Mutating a minibinder against a Barwin domain-containing protein

The surface covered by this binder was made mostly of loops, with a short stretch of helix and a little strand. It belongs to a Barwin domain-containing protein from Agaricomycetes incertae sedis, and the sequence shown may be one domain of that protein.

Target sequence: MHFSTLLLTAFAATAAYACTSCPHPGTFSGNIAGYPSATENYCGVTLTSSQVGASISNSFLDPPDESPCGEAITVTLTSDGKTTQAIVVNFGNSLSVGDVNLTTNGLAALAPDSDPNHGTGPGSWTFN

Starting minibinder, 85 residues: MKPYEKKIFDMVVDEAQEQIKKGYLTPGDFQMIIKEMQALYKEGKLDKAIEFYEEVAEEKGVPEEILKDFRERLKKYLEEEGIKL

Structure prediction before any mutation:
């Protein structure tokens, strides 16, 4: 309980908290890949230069769910445990439910060395 | 959703996205279409949801040849699956 508590707290701090009151509770797992252009912004959400755009599965538009446009998400890259915040701005039918594509700044934020080519691979994400 | 209902919904979503890429629809149009289609589906009116998309697309200036191609692709899917809406 003493030193193990600090270590467990650190693991909890690095994990995204699953949303309990949102339309899409739970943790989604899949592949993190690139989303080369924010010009495909089906939600019409204006991003600042520091904000990360996300594309998620068309399945999140299926009724009875409400559209997640503009919702904040927390994305975790499994390989290094790094996280980034992103905003849902796009949808794709080629994405499995747990897949997420990020703008280049998001991939760089997940990468251990800020190289966006190293910010891809298995990961997880939640709605905030 | 039943599998065929999801496929139909996905076909409309994909079509609306393509018409944004072509410049006929806006992101605001997309959000309005999705919201109304979700509501109509919840009422058991998937056929009306499809009609709503077509009405908005026509009003926004999507060319009739594009609308006809979409309707033909949807009709082909329904016939192949033996589905009547």
């Amino acid at each position: 309980m003493h030193f193990s508590t600090l270590l467990l707290t650190a693991f909890a701090a690095t994990a995204a908290y699953a949303c309990t009151s949102c339309p899409h509770p739970g943790t989604f797992s899949g592949n993190i890949a690139g989303y080369p252009s924010a010009t495909e912004n089906y939600c019409g959400v204006t991003l600042t230069s520091s904000q990360v755009g996300a594309s998620i599965s068309n399945s999140f538009l299926d009724p009875p769910d409400e559209s997640p446009c503009g919702e904040a998400i927390t994305v975790t890259l499994t390989s290094d445990g790094k996280t980034t915040q992103a905003i849902v701005v796009n949808f794709g039918n080629s994405l499995s439910v747990g897949d997420v594509n990020l703008t280049t700044n998001g991939l760089a934020a997940l990468a251990p060395d800020s190289d966006p080519n190293h910010g891809t691979g298995p990961g997880s994400w939640t709605f905030n | 959703m039943k599998p065929y209902e999801k496929k139909i919904f996905d076909m409309v979503v994909d079509e609306a996205q393509e018409q944004i890429k072509k410049g006929y629809l806006t992101p605001g149009d997309f959000q309005m279409i999705i919201k109304e289609m979700q509501a109509l589906y919840k009422e058991g009116k998937l056929d009306k949801a499809i009609e709503f998309y077509e009405e908005v697309a026509e009003e926004k200036g999507v060319p009739e040849e594009i609308l006809k191609d979409f309707r033909e692709r949807l009709k082909k899917y329904l016939e192949e699956e033996g589905i009547k809406l």

All structures here were predicted by computer, and each outcome was calculated from the modelled interface rather than measured. Each design was made from, and compared with, the best one so far, called the parent.

I20V, in the binder's first helix, raised computed binding. The starting design could not be placed reliably on the target, whereas this one settled with V20 against the target's Y42. Valine is one carbon smaller than isoleucine, which may have eased the fit beside the aromatic ring. This design became the parent.

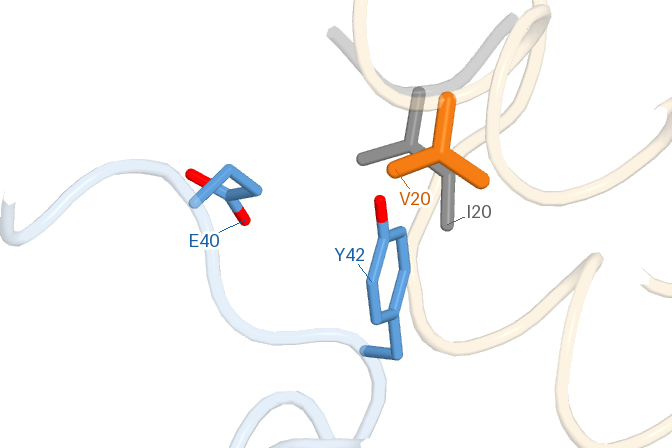
I20V near target residues E40 and Y42, with the old side chain in gray, the new one in orange and the target's residues in blue. Here and below, any dashes link polar atoms that lie close in one sampled model; the description keeps to bonds found in a majority of the models.

Q38R, in the second helix, came out far behind in the prediction. Q38 had hydrogen-bonded to the backbone of target L61 and D65 while resting against P63. With arginine, no dependable binding arrangement emerged, perhaps because the longer, charged side chain could not reproduce the amide's fit.

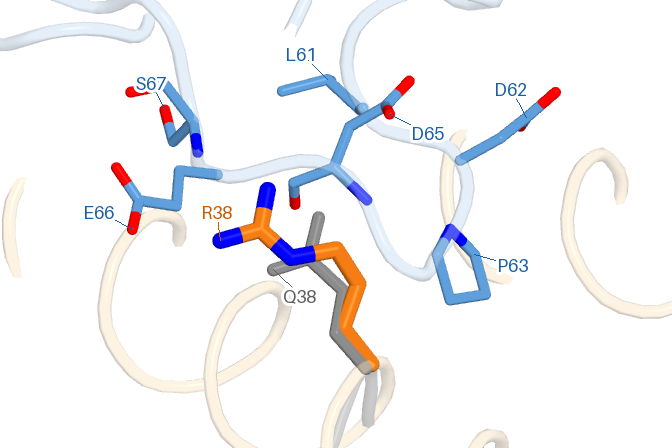
Q38R laid onto the parent's pose, with target L61, D62, P63, D65, E66 and S67.

The predicted effect of D14E, in the first helix, was positive. D14 had formed hydrogen bonds with target N58 and N93, while E14 simply lay against N93. The binder's Q17 also lost its hydrogen bond to the backbone of target F91. These losses do not explain the gain, but E14 was carried forward alongside V20.

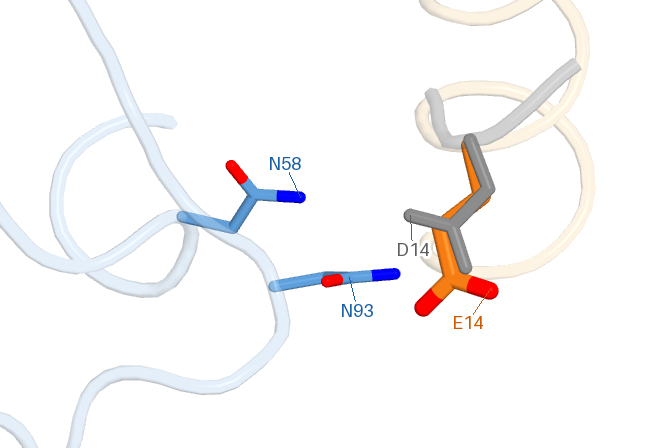
D14E beside target N58 and N93.

Q38R, tried on this new parent, was computed to be strongly unfavorable. Glutamine had still been gripping the target backbone at L61 and D65, and replacing it again left the binder's placement uncertain.

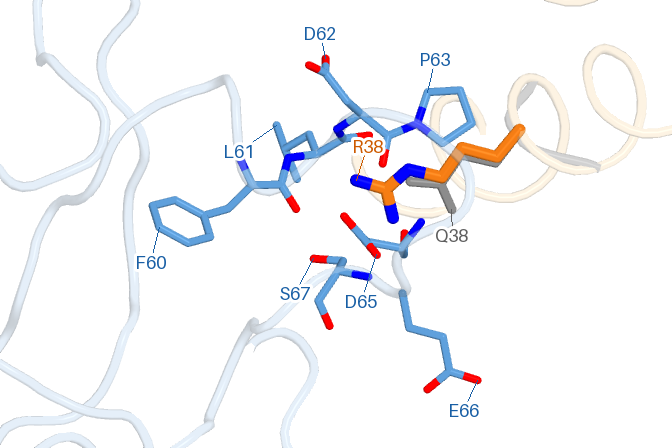
Q38R overlaid on the parent's pose, among target residues including F60, L61, P63 and D65.

With D10A, in the first helix, computed binding went down. D10 had sat near the target's D62, another negative charge. Alanine made no lasting contact, and binder Q17 regained its bond to the backbone of target F91. Removing a repulsion would normally help, so the contacts do not account for this result. D10 stayed.

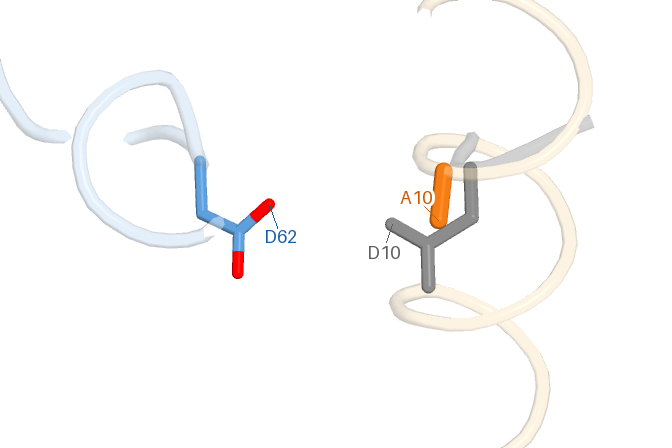
D10A near target D62.

V13L, also in the first helix, had a large negative predicted effect. Valine had only grazed target N58 and L61, whereas leucine pressed against both. The added bulk may have crowded this part of the interface, which would explain why more contact did not help.

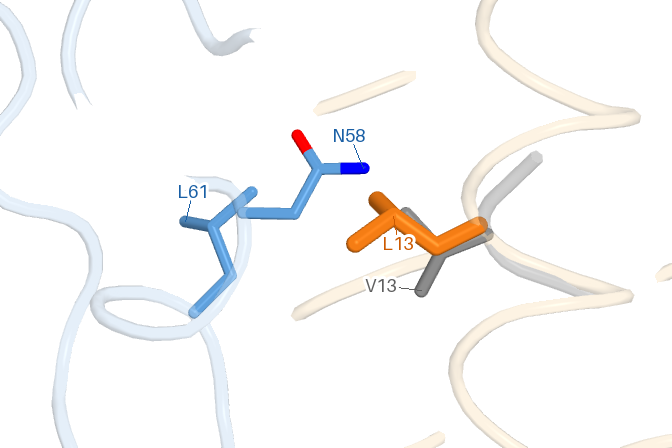
V13L with target N58 and L61.

Q38W sent computed binding sharply down. The model no longer found a trustworthy position for the binder. Since tryptophan and arginine both failed here, the target loop from L61 to D65 probably suited a slimmer, neutral amide, which can both donate and accept hydrogen bonds.

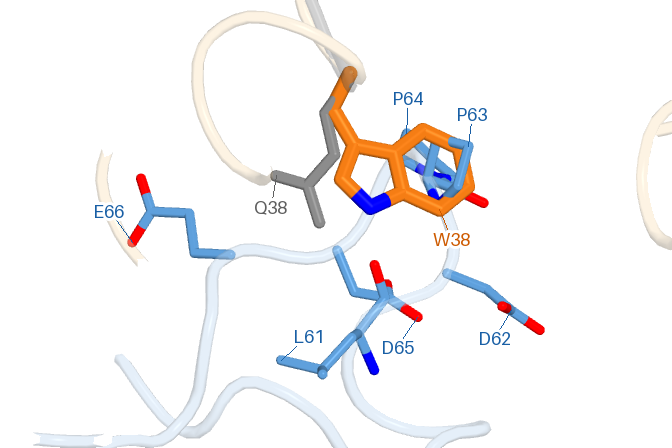
Q38W laid onto the parent's pose, along target residues L61 to E66.

V20L finished far behind the parent in the prediction. Leucine still touched target Y42, but contacts on the binder's second helix changed. P27 came away from Y42, and Q31 lost its hydrogen bonds to the Y42 backbone and to target S67, bonding instead to the backbone of target C43. A larger residue on one helix seems to have disturbed the seating of its neighbor.

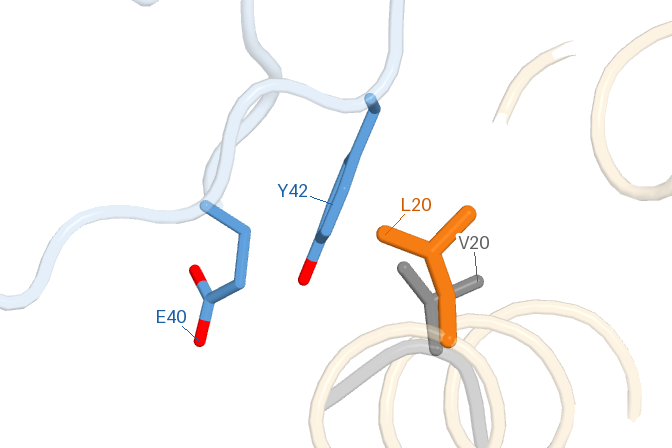
V20L next to target E40 and Y42.

E14N left computed binding about the same. Asparagine kept the contact with target N93 and added a hydrogen bond to N58, while binder K6 settled against target D62. The extra bond brought no clear benefit, possibly because polar groups must give up water to pair with each other. The parent kept E14.

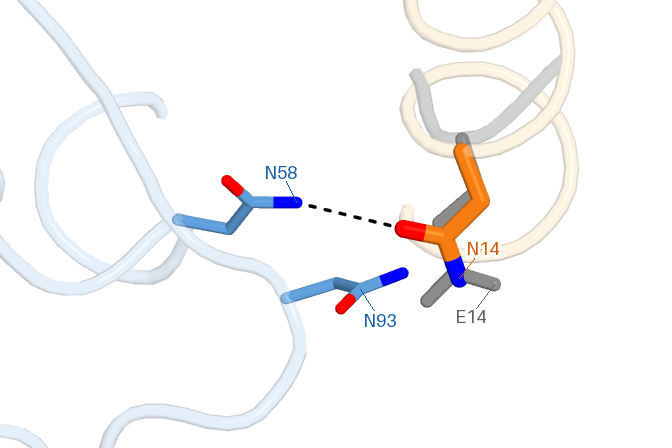
E14N with target N58 and N93.

K6R+Q17A, both in the first helix, was computed to be highly unfavorable. K6 had formed a salt bridge with target D62, and Q17 had lain against target Y42 while hydrogen-bonding to N58. The double mutant could not be positioned with confidence. Arginine keeps the positive charge whereas alanine removes the amide, but the two effects could not be separated.

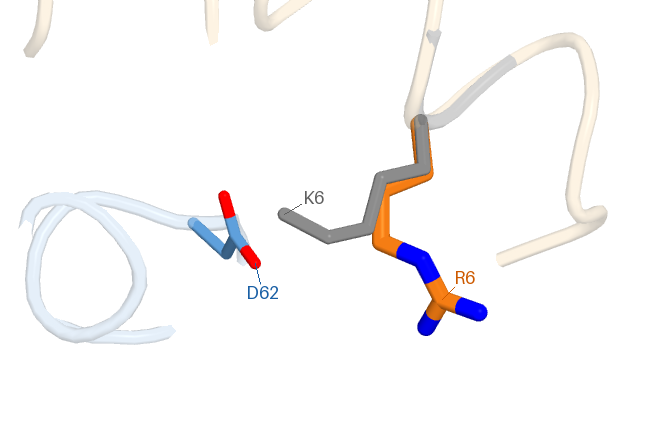
K6R overlaid on the parent's pose, near target D62.

For F30Y, in the second helix, the predicted effect was strongly negative. F30 had nestled against target Y42 and L61, and the tyrosine version yielded no reliable complex. Tyrosine adds only a hydroxyl, so this hydrophobic spot may have lacked either room or a hydrogen-bond partner for it.

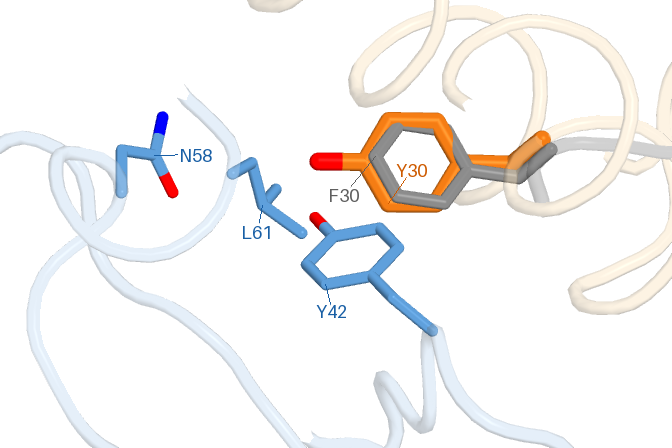
F30Y laid onto the parent's pose, with target Y42, N58 and L61.

F9W+E58K, in the binder's first and third helices, came out far ahead in the prediction. F9 had rested on target P63. Tryptophan covered both D62 and P63 and hydrogen-bonded to D62, something its ring NH allows and phenylalanine cannot do. Binder K6 also came to lie against D62. Binder position 58 had no persistent target contact before or after, which makes W9 the likelier cause, although neither mutation was tested alone. Both passed into the new parent.

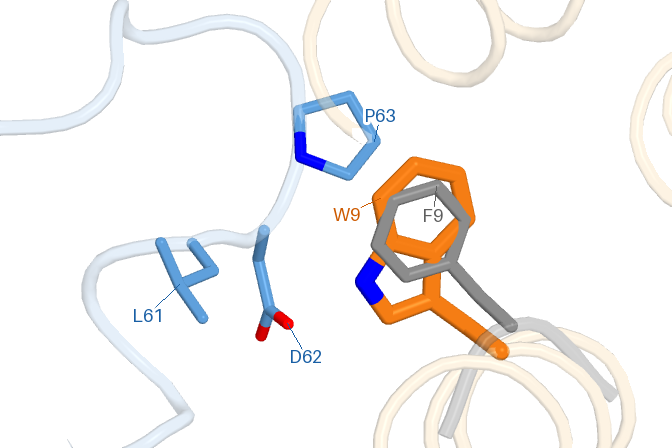
F9W beside target L61, D62 and P63.

K6Y lowered computed binding. Tyrosine still leaned on target D62, but the salt bridge was gone, as was the hydrogen bond from binder W9 to D62. Contact alone apparently could not replace a positive charge beside this aspartate, and K6 was retained.

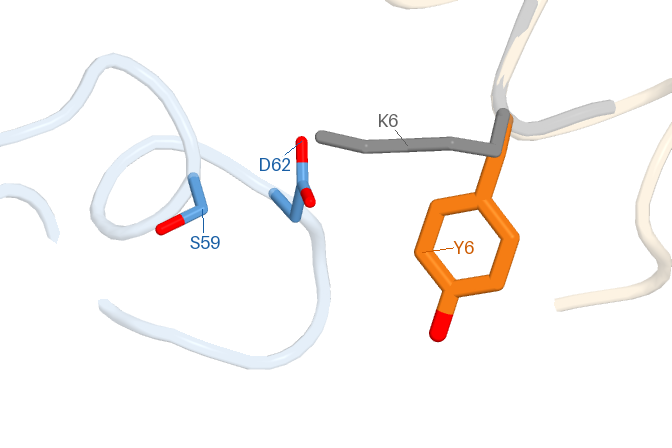
K6Y near target S59 and D62.

Q17Y was computed to be very unfavorable. The glutamine had linked target Y42 and N58, and with tyrosine in its place the binding mode became uncertain. A rigid ring was probably a poor substitute for a flexible amide.

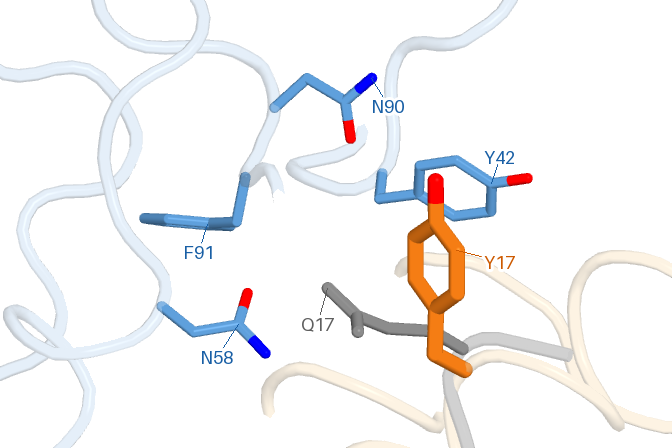
Q17Y overlaid on the parent's pose, with target Y42, N58, N90 and F91.

With Q17F, computed binding fell steeply. Phenylalanine touched target Y42, N58, L61 and F91, and binder K21 gained contact with Y42, but the hydrogen bond to N58 disappeared. Together with the tyrosine result, this suggests that glutamine's shape and bonding mattered more than broad aromatic contact.

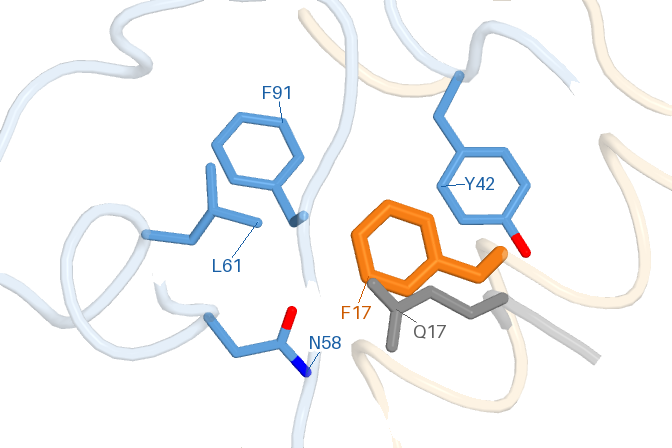
Q17F among target Y42, N58, L61 and F91.

E14D+V20I, which restored two starting residues, had a large negative effect in the prediction. D14 again hydrogen-bonded to target N58 and N93, and I20 sat against target Y42 as valine had, so the contacts offer little explanation. The loss cannot be divided between the mutations, though it agreed with the earlier separate gains from I20V and D14E.

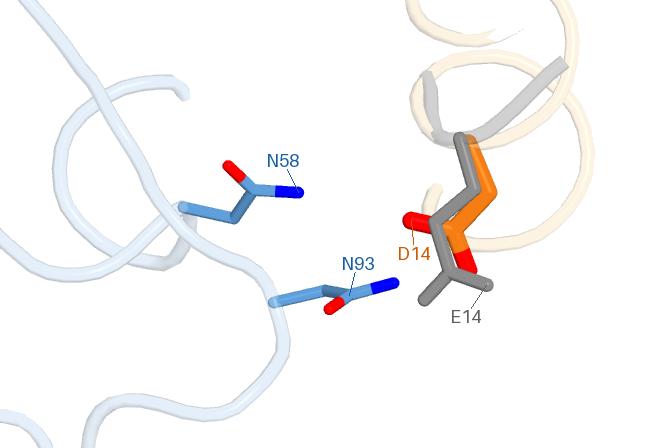
E14D beside target N58 and N93.

The best design overall was I20V+D14E+F9W+E58K, which had a confidently modelled interface and stood far ahead of the start in predicted binding.

Final sequence: MKPYEKKIWDMVVEEAQEQVKKGYLTPGDFQMIIKEMQALYKEGKLDKAIEFYEEVAKEKGVPEEILKDFRERLKKYLEEEGIKL

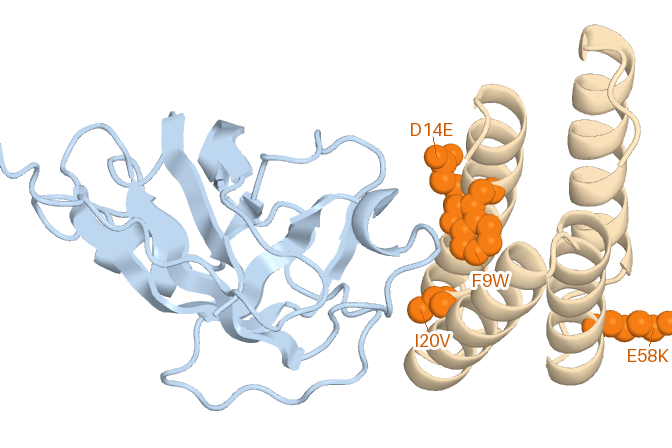
The whole final complex, with the target in pale blue, the binder in pale orange and the side chains that differ from the start as orange spheres.

The predictions favored a binder whose first two helices held two patches of the target. Around target D62 and P63, they favored a positive lysine at binder position 6, a glutamine at 38 to bond with the loop backbone, and probably a hydrogen-bonding tryptophan at 9, which was only tested together with K58. Around target Y42, N58 and L61, they favored compact valines at binder positions 13 and 20, glutamine at 17 and phenylalanine at 30, with the untested P27 and Q31 adding contacts nearby. Facing target N93, glutamate at binder position 14 did better than aspartate, and asparagine did about as well as glutamate.

The changes to avoid, by these predictions, were larger aliphatic residues at 13 or 20, aromatic rings at 17, a hydroxyl at 30, arginine or tryptophan at 38, tyrosine at 6 and alanine at 10. On this surface, side chains of suitable size and polarity were a better guide to computed binding than added contact alone.